The target is the aldo-keto reductase IolS from Bacteroidota.

Target sequence: MGTDYIDLYQIHWHDSTTPISETFEAVVKLIEQGKVRYAGVCNYSAAQMAEAEKTLNLASNQIPYSMVNRGIEEETLPYCIENNKGILAYSPLERGLLTGKITPGYQFQPGDHRANHKHFQAAFIERANRLLQKIKPIADEKGASLSQLVLRWTVEKPGITIALVGARNAGQSLQNAKAMDLELTPYEFDFIHKAVNEF

Starting minibinder: DDDDDDDGDLVLLVQDPLNLSEGMLAAALPAARQIVRAAARDGVALIIAPPFSPESEDSPLVRRYRAELDEIREAIRRRQR

A model of the two together, with the target as the first chain:
């Protein structure tokens, strides 16, 4: 595609000094001019998406989602399924928490912001690791890593369109991509789902 | 709120088209294409890994989905060689 248009324009939330209707009306004009094909939002609630959609048809919401960060399941995910909106799930490995390599006594490098994050406090790490221990037999049976199992489950979750996962190097990129080679039976998916629900 | 960890590669794992409604499917690849375009301009290497189902239903919609995804992959490969 050429540089004459944007495939997906992402509207981020900002301070409250600009009325949402003005921003969306501007994007509508860009779509009418053929300069933008699709518009999406980041970190919007279902209510915010519904309000925006009085003015502008949204394609997607880019929002955090993982086995231990499932807040969107209550309202946002059902809204997107019912209204045909994509979910671009980011942080599916919770910044490494869900790899199985983090212990409560893990020594973070100086300046690592995870050390002070609420999901990296000892009690939360212990809860996450208990979940990972419950599902590890499925990963072992398939010859896969916990990361690959977690990623595969995330992208297969109904309503998720794309999972966005970072990788420090080409080797990690390749290992993360291999999550898509896993096949989960309905029983295995339901087993993981139950373990996730007990978290 | 993990923006300060974006100095590496980004991997897109794309849902199986059989698990998407037609409307959600139509939106998925524009999102992937825009992320690839933005990442390439910032110098971040990008690898797209589609959902893998060798027994995927052979339909016009699924074929278009796969064809567009292959074009995106090829564009990434040309930039990374």
């Amino acid at each position: 595609m050429g540089t004459d248009y944007i495939d997906l324009y992402q509207i981020h939330w900002h301070d409250s000094t600009t009325p949402i209707s003005e921003t969306f009306e501007a994007v509508v004009k860009l779509i009418e001019q053929g300069k933008v094909r699709y518009a999406g939002v980041c970190n919007y609630s279902a209510a915010q998406m519904a309000e925006a959609e009085k003015t502008l048809n949204l394609a997607s919401n880019q929002i955090p989602y993982s086995m231990v960060n499932r807040g969107i399941e209550e309202e946002t995910l059902p809204y997107c399924i019912e209204n045909n909106k994509g979910i671009l799930a980011y942080s599916p490995l919770e910044r490494g928490l869900l790899t199985g390599k983090i212990t409560p006594g893990y020594q973070f490098q100086p300046g690592d912001h995870r050390a002070n994050h609420k999901h990296f406090q000892a009690a939360f790490i212990e809860r996450a690791n208990r979940l990972l221990q419950k599902i590890k037999p499925i990963a072992d049976e398939k010859g896969a890593s916990l990361s690959q199992l977690v990623l595969r489950w995330t992208v297969e979750k109904p309503g998720i369109t794309i999972a966005l996962v970072g990788a420090r190097n080409a080797g990690q990129s390749l290992q993360n991509a291999k999550a898509m080679d896993l096949e989960l039976t309905p029983y295995e998916f339901d087993f993981i789902h139950k373990a996730v629900n007990e978290f | 709120d993990d923006d300060d960890d974006d100095d590496g590669d980004l991997v897109l794992l794309v849902q199986d088209p059989l698990n998407l409604s037609e409307g959600m499917l139509a939106a998925a690849l524009p999102a992937a294409r825009q992320i690839v375009r933005a990442a390439a301009r910032d110098g971040v290497a990008l690898i797209i890994a589609p959902p893998f189902s060798p027994e995927s239903e052979d339909s016009p919609l699924v074929r278009r989905y796969r064809a567009e995804l292959d074009e995106i992959r090829e564009a990434i490969r040309r930039r990374q060689r």

All structures and binding outcomes here were predicted by computer, not measured.

## Mutant 1: M24Y

M24, in the binder's first helix, rested against target N84 and G159. With tyrosine there, predicted affinity fell sharply. No reliable pose emerged, perhaps because a rigid ring could not fit where a flexible chain had.

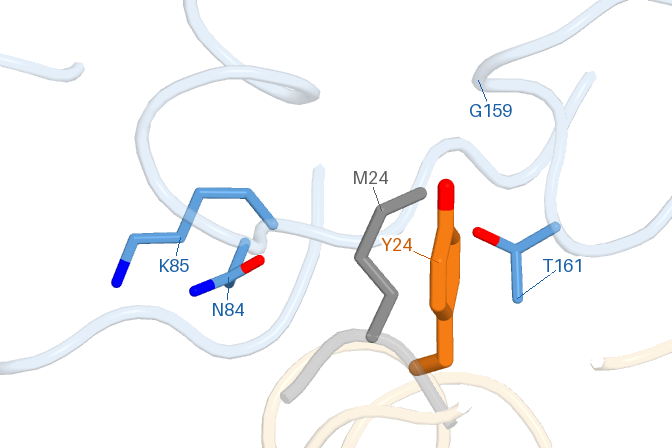
M24Y near target N84, K85 and G159, with the old side chain gray, the new one orange and target residues blue. Here and below, any dashes link polar atoms that lie close in one sampled model; only those that persist from model to model count as bonds in the text.

## Mutant 2: Q15E/I47K

Binder loop residue Q15 hydrogen-bonded to the target backbone at V155, K157 and I160, while I47, on the second strand, grazed target S173. The mutant came out far behind in the prediction. It had no dependable pose. Glutamate cannot donate hydrogen bonds as glutamine does, though the lysine may also have hurt.

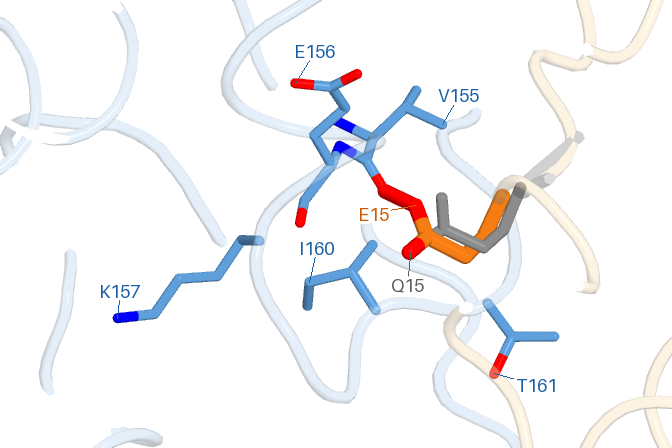
Q15E with target V155, K157 and I160.

## Mutant 3: L12H/L13A

On the binder's first strand, L12 contacted target I162 and L164, and L13 nestled among L151, V155, A163, V165 and M180. Predicted affinity dropped steeply. The complex could not be modelled convincingly, plausibly because a polar ring and a methyl group were poor replacements on these hydrophobic surfaces.

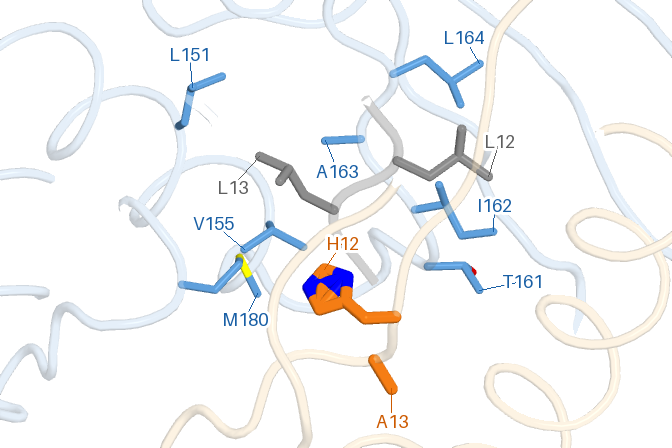
L12H/L13A, laid onto the earlier design's pose, with target L151, V155, I162 and L164.

## Mutant 4: P30A

P30, in the binder's first helix, touched target Y38. Alanine raised predicted affinity, making this mutant the template for further substitutions. The Y38 contact remained, and binder A28 now reached target I162. Removing proline may have let the helix settle more closely.

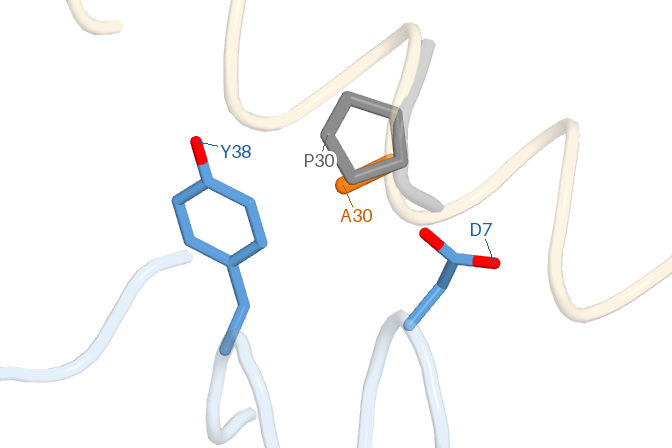
P30A beside target D7 and Y38.

## Mutant 5: Q15R

The template's Q15 bonded to the target backbone at V155 and I160 and lay against V155 and T161. The mutant finished far behind in the prediction. Arginine kept the backbone pairing with T161 and touched E156, but lost the other hydrogen bonds, suggesting it was too long for the site.

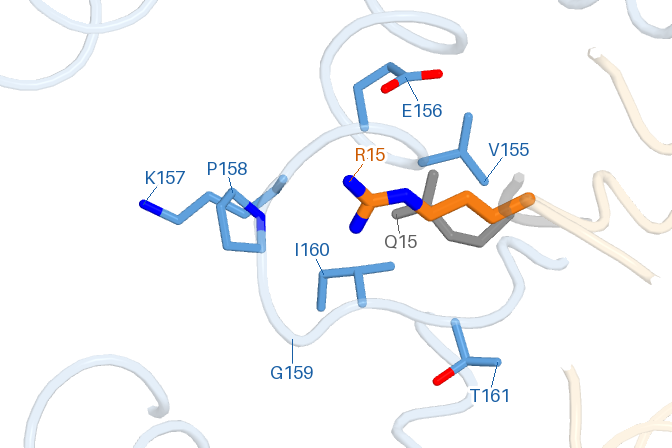
Q15R among target V155, E156, I160 and T161.

## Mutant 6: V11I/L12Y

Binder V11 paired backbones with target V165 and touched S173 and A177, while L12 covered I162 and L164. Predicted affinity fell heavily. No credible pose was found; either larger side chain might have crowded the paired strands.

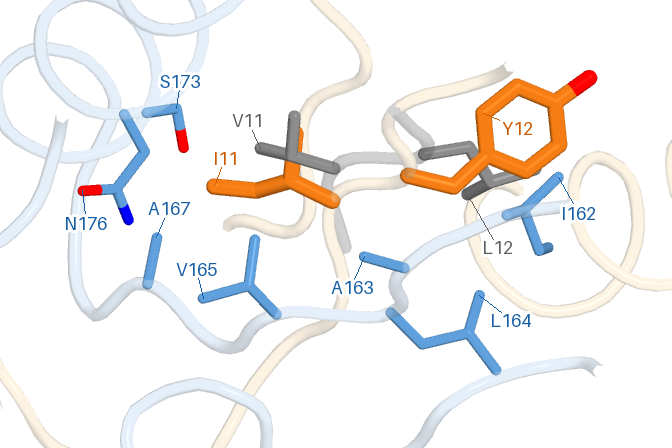
V11I/L12Y with target I162, L164, V165 and S173.

## Mutant 7: D4H/L20A

D4, in the binder's acidic tail, only brushed target Y90, S91, R95 and G166; loop residue L20 leaned on target T161. The prediction put this mutant far behind. Histidine touched R95, but alanine made no steady contact, and binder D9 lost its bond to target S173. Lost packing or lost charge could have been responsible.

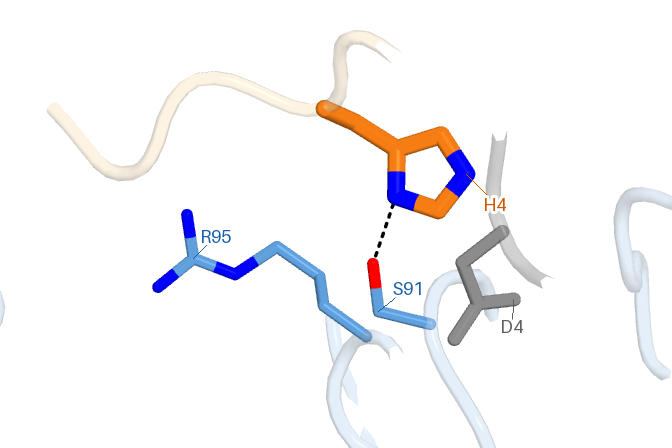
D4H near target S91 and R95, with the old binder laid onto the new pose.

## Mutant 8: D7G/M24Q

D7, in the binder's tail, had no steady partner, and M24 lay on target N84 and G159. Predicted affinity rose, and both substitutions entered the template. Glycine stayed unengaged, whereas glutamine packed against N84 and K85 and hydrogen-bonded to the K85 backbone. A slim polar chain probably suited this loop, though its effect was not isolated.

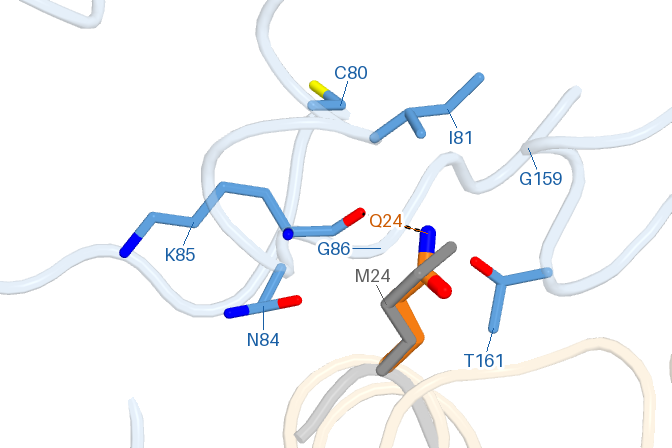
M24Q beside target N84, K85 and G159.

## Mutant 9: D9Y/R79L

Binder D9, on the first strand, paired backbones with target A167 and hydrogen-bonded to S173; R79, in the second helix, made no steady contact. This mutant came out ahead in the prediction and became the template. Tyrosine kept the pairing and spread across target A167, R168, N169, A170 and S173, while binder D1 gained salt bridges to target R114 and R168. Broader packing was a likely contributor, although L79, still away from the target, could have helped indirectly.

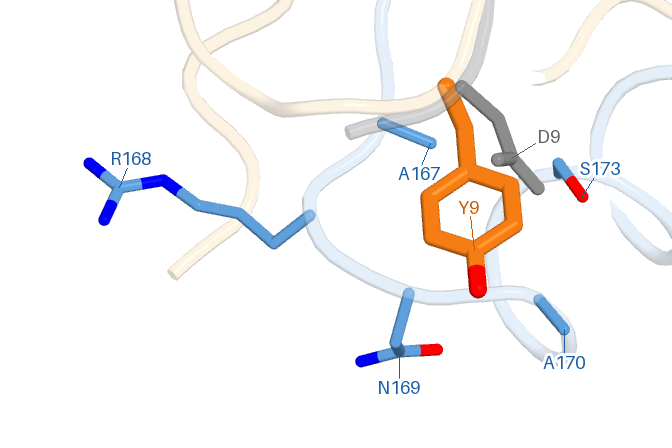
D9Y with target A167, R168, N169, A170 and S173.

## Mutant 10: Q15R

In the updated template, Q15 bonded to the target backbone at V155, K157 and I160. Predicted affinity again fell sharply. Arginine now bonded to V155, E156 and K157, but missed I160 and no longer packed against V155. The placement of the bonds apparently mattered.

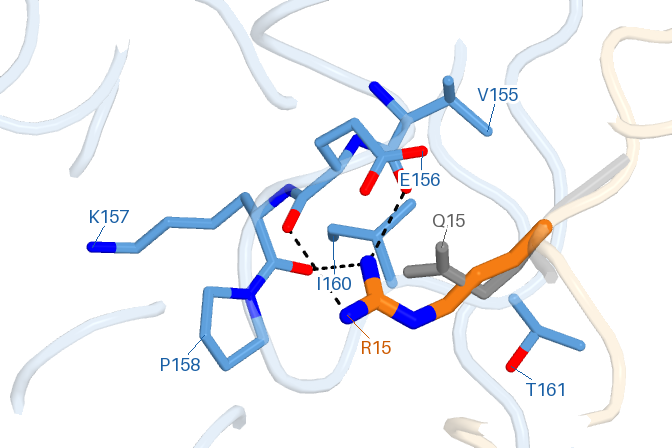
Q15R beside target V155, E156, K157 and I160.

## Mutant 11: S21T

Binder loop residue S21 hydrogen-bonded to target N84. Predicted affinity was essentially unchanged, so the template kept serine. Threonine preserved the bond and added packing on N84, perhaps offset by binder Q24 losing its packing on target K85.

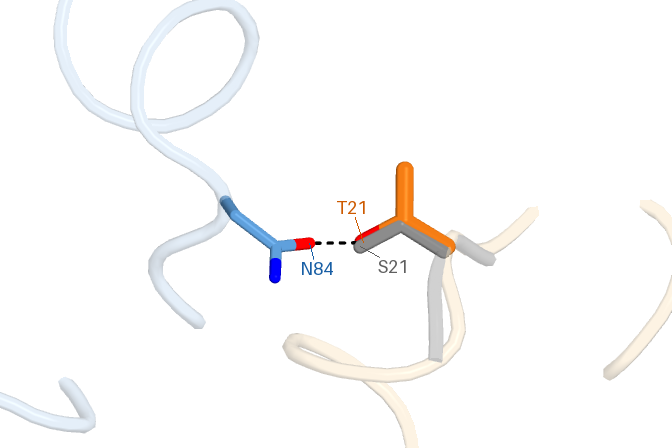
S21T next to target N84.

## Mutant 12: V14I/Q15V

V14, on the binder's first strand, skimmed target V155, T161, I162 and M180, beside the hydrogen-bonding Q15. The mutant trailed far behind in the prediction. Isoleucine gained contact with I162, and valine still touched V155 and T161. Valine's side chain cannot hydrogen-bond, however, which probably outweighed any better packing.

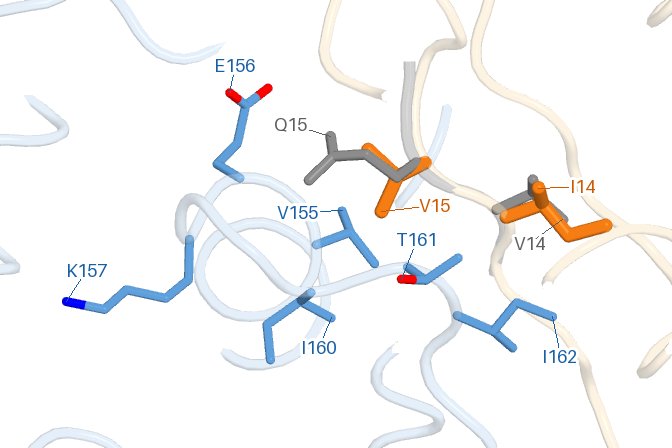
V14I/Q15V with target V155, I160, T161 and I162.

## Mutant 13: L12I/A30Y

Binder L12 sat on target I162 and L164, and A30 on Y38. Predicted affinity fell. Isoleucine kept the same partners, and tyrosine added target D7 and L8, including a hydrogen bond to the D7 backbone. Elsewhere, binder D1 lost its salt bridges and Y9 left target R168. These mixed changes did not clearly explain the decline.

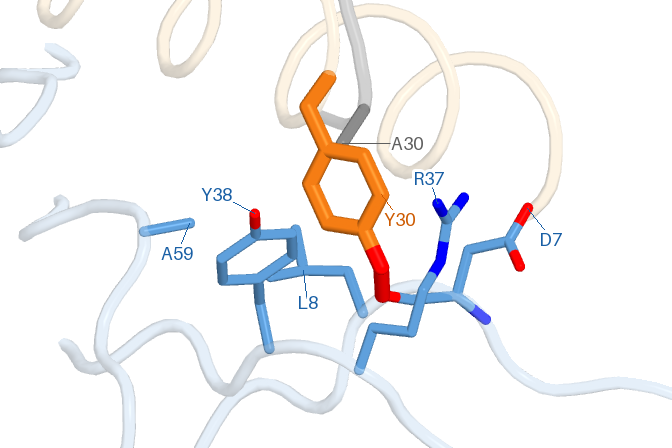
A30Y among target D7, L8 and Y38.

## Mutant 14: L12M/A49P

Binder L12 contacted target I162 and L164, while loop residue A49 met A177 and M180. Predicted affinity rose, and the pair joined the template. Both positions kept their partners; binder Q15, I35 and F52 gained contacts with target E156, L164 and R152, respectively. Flexible methionine or a stiffer loop may have improved the fit. D1 lost its salt bridges here too, suggesting they were dispensable.

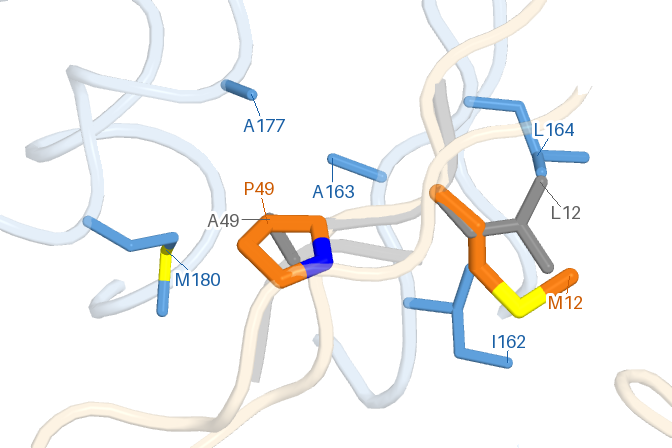
L12M/A49P with target I162, L164, A177 and M180.

## Mutant 15: D2Y/Q15R

D2, in the binder's tail, had no steady partner, while Q15 held the target backbone at V155, K157 and I160. The mutant landed far behind in the prediction. Tyrosine reached target L93, T99, Q172 and R114, but arginine again missed I160, which likely outweighed those gains.

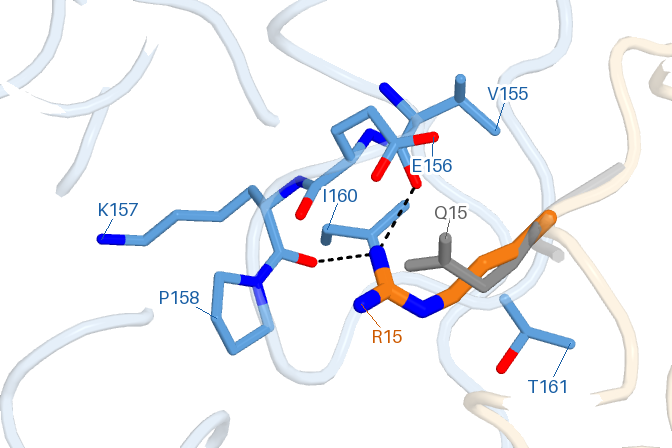
Q15R with target V155, E156, K157 and I160.

## What the predictions favored

The best design was mutant 14, carrying D7G/D9Y/L12M/M24Q/P30A/A49P/R79L. It had a confidently modelled interface and came out far ahead of the start in predicted affinity.

Final sequence: DDDDDDGGYLVMLVQDPLNLSEGQLAAALAAARQIVRAAARDGVALIIPPPFSPESEDSPLVRRYRAELDEIREAIRRLQR

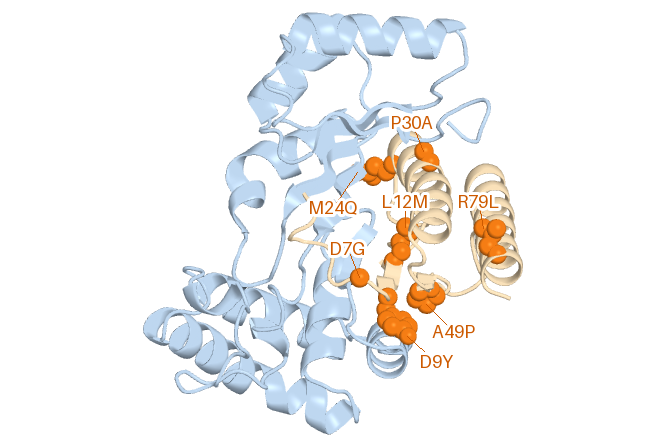
The whole final complex, with the target pale blue, the binder pale orange and side chains differing from the start as orange spheres.

The predictions favored a binder strand pairing with the target backbone at A163, V165 and A167. Its best version had tyrosine at binder position 9, valine at 11, methionine at 12 and leucine at 13, the last filling the hydrophobic patch of target L151, V155 and M180. Glutamine at 15 appeared to anchor the following loop: every mutant replacing it fell far behind, and none was seen to keep its bond to target I160.

Around this core, the preferred binder had leucine at 20 against target T161, serine or threonine at 21 and glutamine at 24 by target N84, alanine at 30 against Y38, and proline at 49 against A177 and M180. Several preferences came from paired substitutions and remained tentative. The predictions argued against replacing Q15 or putting tyrosine at 24 and, less conclusively, against rings at 12 or shrinking L13 and L20.